# Designing a nanobody against a DUF3601 domain-containing protein

The target was a DUF3601 domain-containing protein from Sphingomonadales.

Target sequence: MIGPHPSGHWTGAGCKPALQHLAANHRYMVVSEFVDFDGYVHREGEAWTFLGASFLPYDDGQSLFVSLDGKSEWQIRLQWRPDAQGHILDYLERYVQLEEVC

Starting nanobody, numbered sequentially along the chain: QVQLVESGGGLVQAGDSLRLSCAASGLTISDSVMGWFRQAPGREREFVASILSSGTTYYGTDSVKGRFAISRDNAKNTMYLQMNSLKPEDTAVYYCAALRGDSTSPQYDYWGQGTQVTVSS

Predicted starting complex, target first:
């Protein structure tokens, strides 16, 4: 997990407002722990606002852009490969869910 | 009272293998997220591998995948990093790290002092 940066640091350059069940400006909670590409441990109960996503096909790099405080922007990097974070991305609804149902 | 002690580093030739060990005391590794990180001079510390309490594993970069394997022996309370086909760019200080399942810390609470791995061409 990389950041914080000012709002728009990544999202201002264009990103997709949805990824699977995630929709921009909705709050999500981690319901099953996982480790991102940077080694950051996303623990159950971690919550953020989803801001958008981008995919870099060169390295199968799926980024989630999130805000913890509504004022700054963080990047969660997930590599869509079996020996990295592929299981998280294949079953994303098992790891993060809309906060209002938690 | 928690201690993590890395061992198994050294000077090797490109193409060689090494196995790093991280012996833990004061915590139970089967209840923890355990990780390996590395830092080369003048570079930021980078994620290498982790193993969750469930036994699920994660790897940090393409350059280590297929060459490195994380494992643990819960009876010995020891985590391992098997490093095969070593390259000069793998030269770094390797650190083990732990995040207890019951920890309130935002991230890894405990770090070893590191073991040097040097790969010559």

All structures and changes in binding described here were predicted by computation, and none was measured.

## CDR3 and CDR1 at target R43 and V41

The first variant changed R to G at position 100 of the binder, in CDR3, where R100 formed a backbone hydrogen bond with target R43. When this substitution was applied, predicted binding fell sharply, and the model could not place the binder reliably. Glycine can still form backbone hydrogen bonds, but its flexibility may have loosened the loop that presented them.

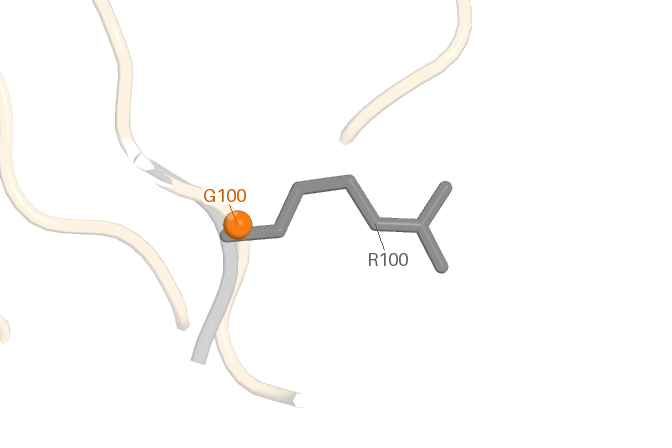
R to G at position 100 is overlaid on the parent pose, with the old side chain in gray and the new residue in orange; target residues, blue in these close-ups, are too distant to appear. Dashes in these pictures mark polar contacts in a single prediction; the description keeps to bonds found in a majority of the models.

Binder S103, in the same loop, also made a backbone hydrogen bond with target R43. The effect of S to T at position 103 was a large predicted loss of binding relative to the parent sequence, with no dependable pose. Threonine keeps the hydroxyl but adds a branching methyl group, which may have been hard to accommodate in this turn.

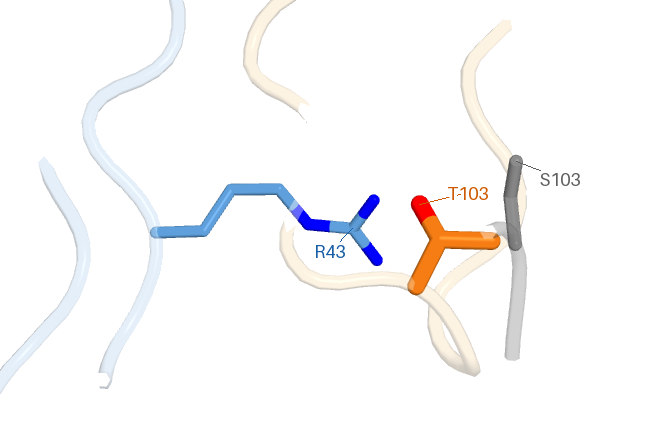
S to T at position 103 is overlaid on the parent pose beside target R43.

In CDR1, binder V33 rested against target V41. Once V to T at position 33 was introduced, binding was expected to drop far below that of the parent sequence. The binding geometry became uncertain. Threonine is about the size of valine, so a plausible cost was placing a polar hydroxyl against a nonpolar neighbor.

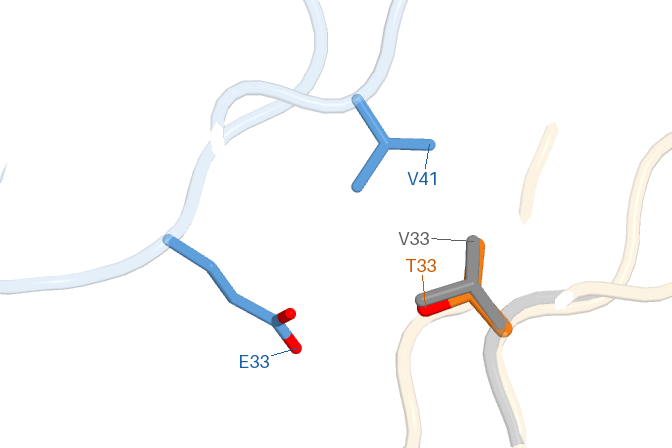
V to T at position 33 is overlaid on the parent pose near target E33 and V41.

The same contact with target V41 was altered by V to I at position 33. Bearing this substitution, the binder was predicted to bind less strongly, and its pose was again unreliable. Isoleucine preserves the nonpolar character but adds a carbon, which suggested that space here was limited.

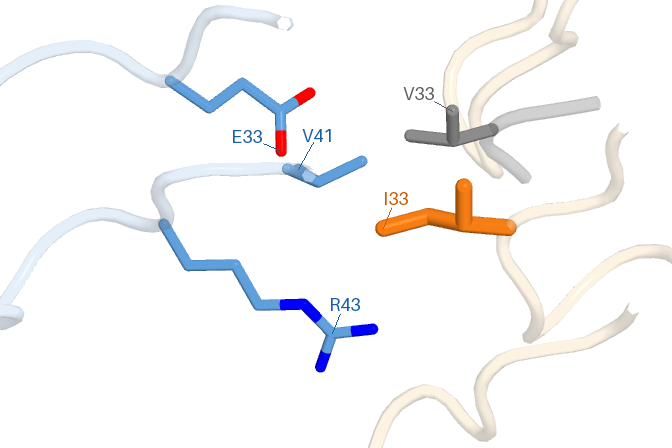
V to I at position 33 is shown with target E33, V41 and R43.

The next variant combined G to R at position 101 with S to Y at position 103. Both original CDR3 residues made backbone hydrogen bonds with target R43. Compared with the parent sequence, the pair produced much looser predicted binding and no trustworthy pose. Two large side chains might have crowded the loop, although this variant could not separate their effects.

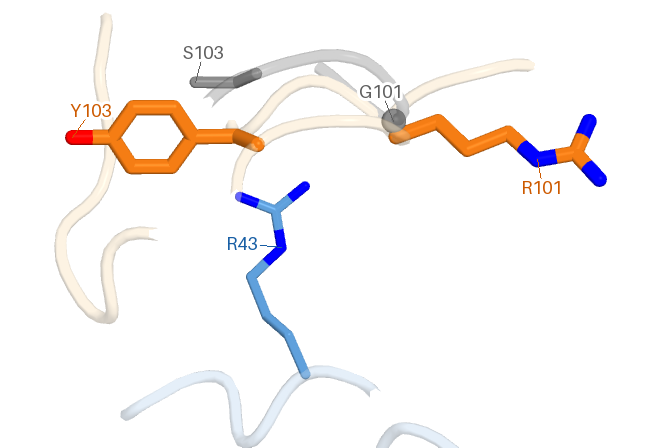
G to R at position 101 and S to Y at position 103 are overlaid on the parent pose beside target R43.

Binder G101, with its backbone bond to target R43, was then changed alone. When G to R at position 101 was applied, predicted binding stayed about level, and the parent sequence was retained. R101 kept the hydrogen bond. Arginine was thus tolerated, pointing to Y103, alone or in combination, as the likely problem in the preceding pair.

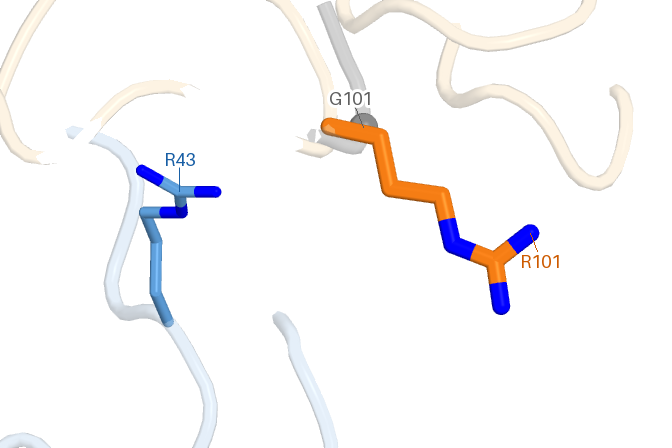
G to R at position 101 is shown beside target R43.

## CDR2 and the end of CDR3 at target G39 and Y40

Another variant paired S to N at position 50 with R to S at position 100. Binder S50, in CDR2, only grazed target V35, while R100 made its backbone bond with target R43. The effect on predicted binding was an improvement, and this variant became the parent sequence.

N50 formed a hydrogen bond to the backbone of target G39, and S100 preserved the bond to R43. The pose shifted, bringing binder L52 onto target V35 as binder F47 left it. Binder K65 gained a hydrogen bond to the backbone of target D83, although binder D62 also came close to that like-charged residue. Asparagine reaches farther than serine and could plausibly bridge to the target strand, but the gain could not be assigned to either substitution alone.

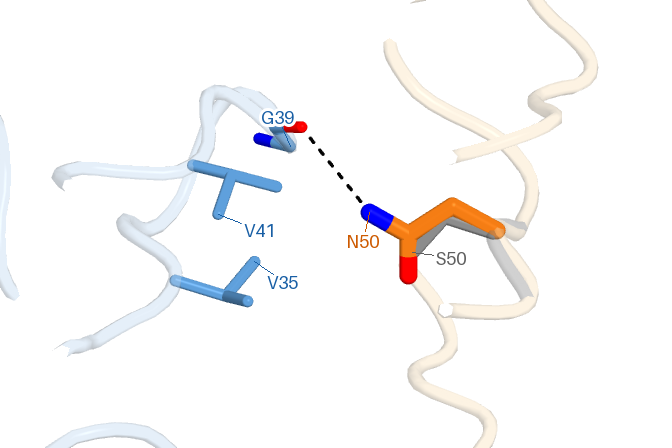
S to N at position 50 is shown near target V35, G39 and V41, with the earlier binder overlaid on the new pose.

In this parent sequence, CDR3 residue Q107 lay against target Y40 and hydrogen-bonded to the backbone of target M1. Once Q to R at position 107 was introduced, binding was expected to decrease. R107 lost both contacts and merely brushed target G3. As the pose moved, binder E44 gained a salt bridge with target R77 but approached the like charge of target D38. Binder F47 returned to target V35, while binder V33 and L52 lost their packing on target V41 and V35, respectively. The longer, charged side chain apparently fitted this site less well than a neutral amide.

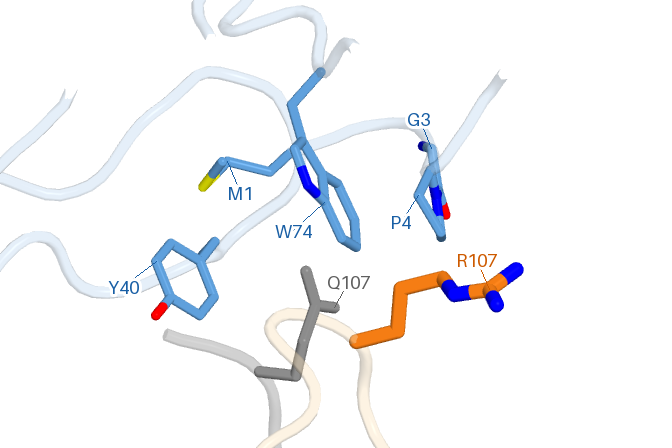
Q to R at position 107 is shown with target M1, G3, P4, Y40 and W74.

The neighboring binder residue, Y108, packed against target G39 and Y40 and hydrogen-bonded to the G39 backbone. Bearing Y to H at position 108, the binder was predicted to bind far less strongly and could not be positioned with confidence. Histidine is aromatic, but it was probably too short to supply both the packing and the hydrogen bond.

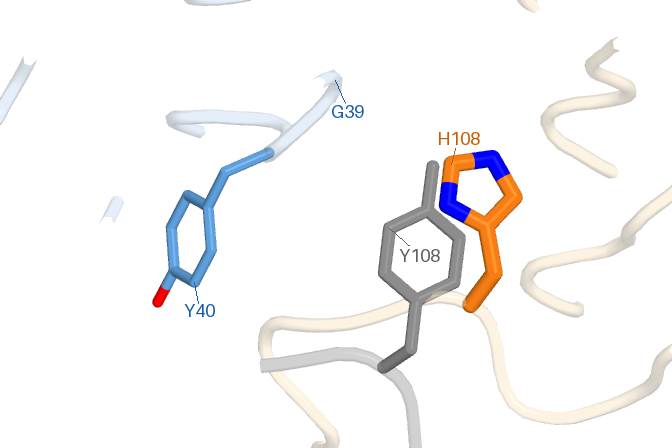
Y to H at position 108 is shown with target G39 and Y40.

Y to R at position 108 replaced the same contacts with target G39 and Y40. Compared with the parent sequence, it produced much looser predicted binding and left the pose unresolved. Arginine has ample reach and can donate hydrogen bonds, so length alone seemed insufficient. The site probably favored a rigid ring carrying a well-placed hydroxyl.

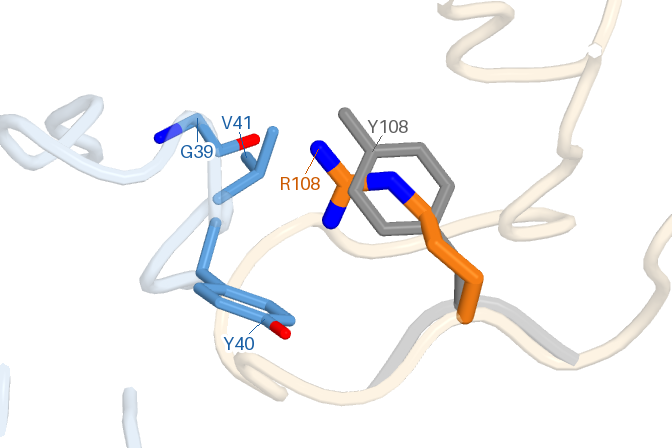
Y to R at position 108 is overlaid on the parent pose near target G39, Y40 and V41.

## The binder surface facing target V35 to R43

Binder V33 still packed against target V41 in the parent sequence. When V to A at position 33 was applied, predicted binding rose, and the variant became the new parent sequence. A33 made only light contact with target V41 and R43, while binder L52 gained packing against V41. The smaller side chain may have made room for L52 to settle there. This reading agreed with the earlier losses from threonine and isoleucine, neither of which would have freed space.

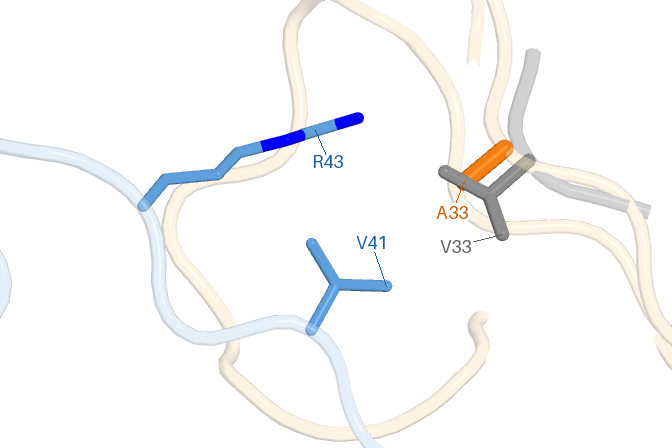
V to A at position 33 is shown with target V41 and R43.

L to W at position 99 was next combined with G to T at position 101. In CDR3, L99 packed on target V41 and R43 and made a backbone hydrogen bond with R43, which G101 now touched only lightly. The effect was a large reduction in predicted binding. Yet W99 kept those contacts and added packing on target Y40, while T101 still grazed R43. The contacts did not explain the loss, and neither substitution could be singled out.

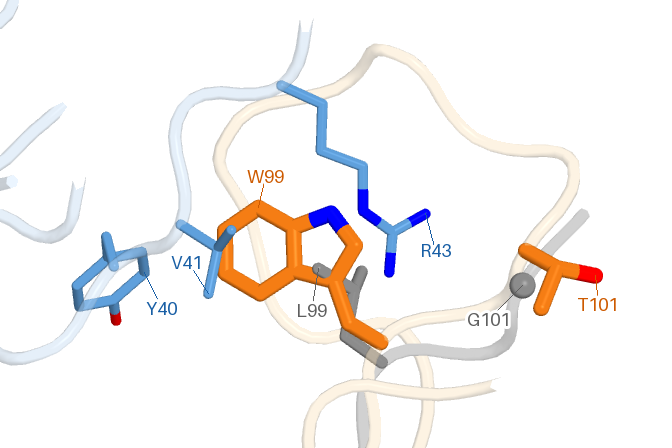
L to W at position 99 and G to T at position 101 are shown with target Y40, V41 and R43.

A further variant joined Y to L at position 58 with L to F at position 99. Binder Y58, in CDR2, lay against target V35, and L99 contacted target V41 and R43. Once both were replaced, binding was expected to fall far below that of the parent sequence, and no reliable pose emerged. Both variants with an aromatic residue at position 99 had fared poorly, hinting at a size limit, but each carried a second substitution. Here the loss of the tyrosine ring could equally have been responsible.

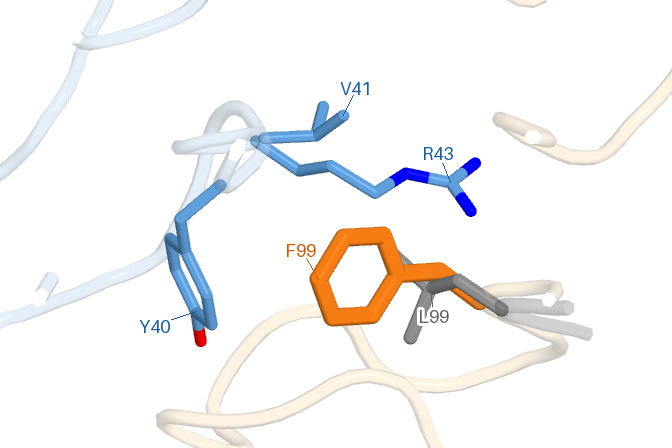
L to F at position 99 is shown with target Y40, V41 and R43.

A to T at position 33 was then paired with N to S at position 50. Binder A33 lightly touched target V41 and R43, and N50 hydrogen-bonded to the backbone of target G39. Bearing both substitutions, the binder was predicted to bind much less strongly, with an uncertain pose. Threonine may have crowded position 33 while serine fell short of G39, but their contributions were not separable from this result.

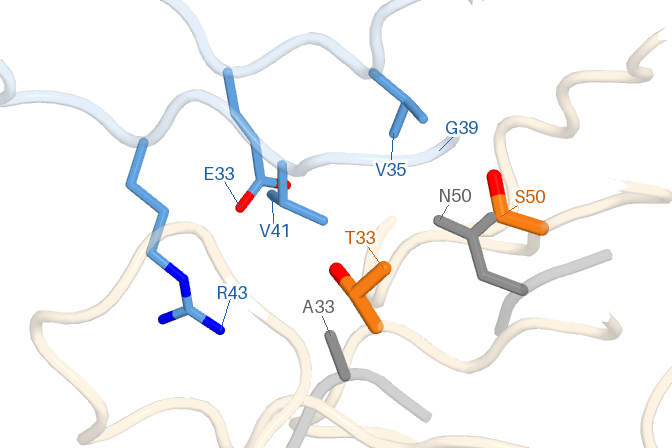
A to T at position 33 and N to S at position 50 are shown with target E33, V35, G39, V41 and R43.

N to S at position 50 was also made alone, replacing the amide that bonded to target G39. Compared with the parent sequence, it produced far looser predicted binding. S50 lost that bond and only skimmed target V35, and binder Q107 lost its bond to target M1. New contacts from binder L52 to target E33 and from binder G101 to target R43 did not compensate. This reversal isolated the importance of N50, most likely as an anchor to the G39 backbone.

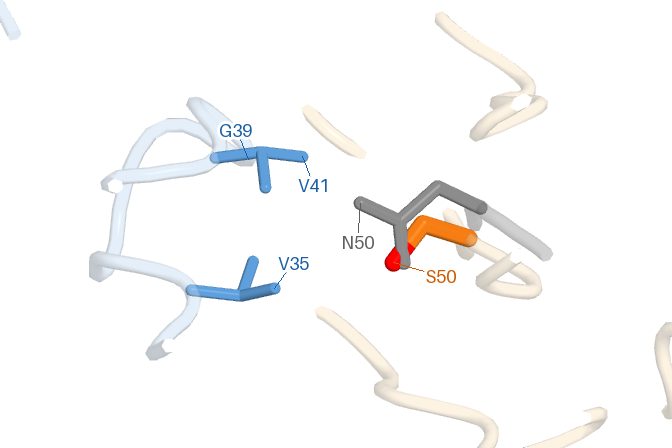
N to S at position 50 is shown with target V35, G39 and V41.

In CDR3, S to Y at position 103 was combined with Y to T at position 108. Binder S103 lay at the fringe of target R43, while Y108 bonded to the target G39 backbone and packed on Y40. When both substitutions were applied, predicted binding dropped steeply and the binder had no well-defined placement. Threonine probably lacked the reach of Y108, and Y103 may have crowded the loop. Either could have accounted for the loss.

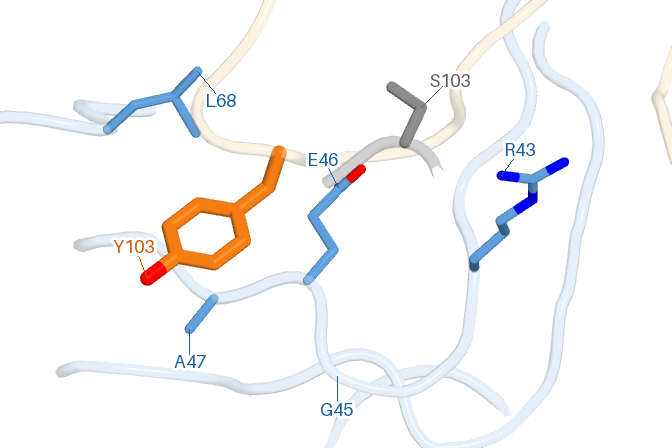
S to Y at position 103 is overlaid on the parent pose near target R43, G45, E46, A47 and L68.

## What the target wants from a binder

The best design carried V to A at position 33, S to N at position 50 and R to S at position 100. It was predicted to bind far better than the starting nanobody, and its interface was modelled with confidence.

Final sequence: QVQLVESGGGLVQAGDSLRLSCAASGLTISDSAMGWFRQAPGREREFVANILSSGTTYYGTDSVKGRFAISRDNAKNTMYLQMNSLKPEDTAVYYCAALSGDSTSPQYDYWGQGTQVTVSS

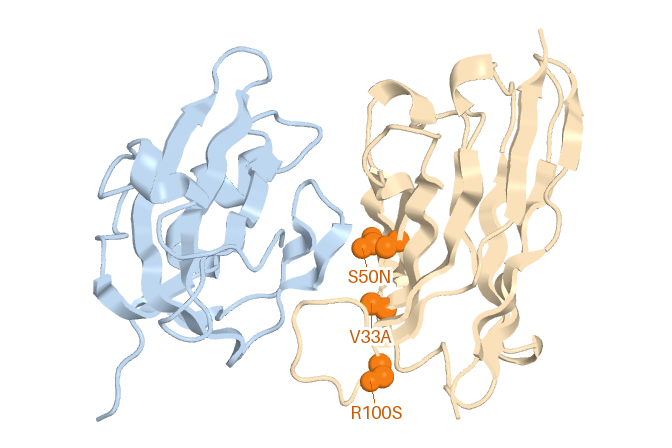
The final complex is shown with the target in pale blue, the binder in pale orange and the side chains that differ from the start as orange spheres.

The predictions favored a binder that hydrogen-bonded to the target backbone while covering the nearby nonpolar side chains. Target G39 was central, engaging both asparagine at binder position 50 and tyrosine at 108, which also packed on target Y40. Glutamine at 107 linked target Y40 and M1. Binder L52, Y58 and L99 covered target V35 and V41, apparently helped by a small alanine at 33. In CDR3, L99 and S100 made backbone bonds with target R43. The framework added F47 against target D38 and G39, and a salt bridge from K65 to target D83, though neither position was varied.

The predictions disfavored serine at binder position 50, threonine or isoleucine at 33, glycine at 100, threonine at 103, arginine at 107, and histidine or arginine at 108. Aromatic residues at 99 and 103 also warranted caution, although they appeared only in paired substitutions. Overall, the model favored well-placed hydrogen bonds and a close fit over added bulk.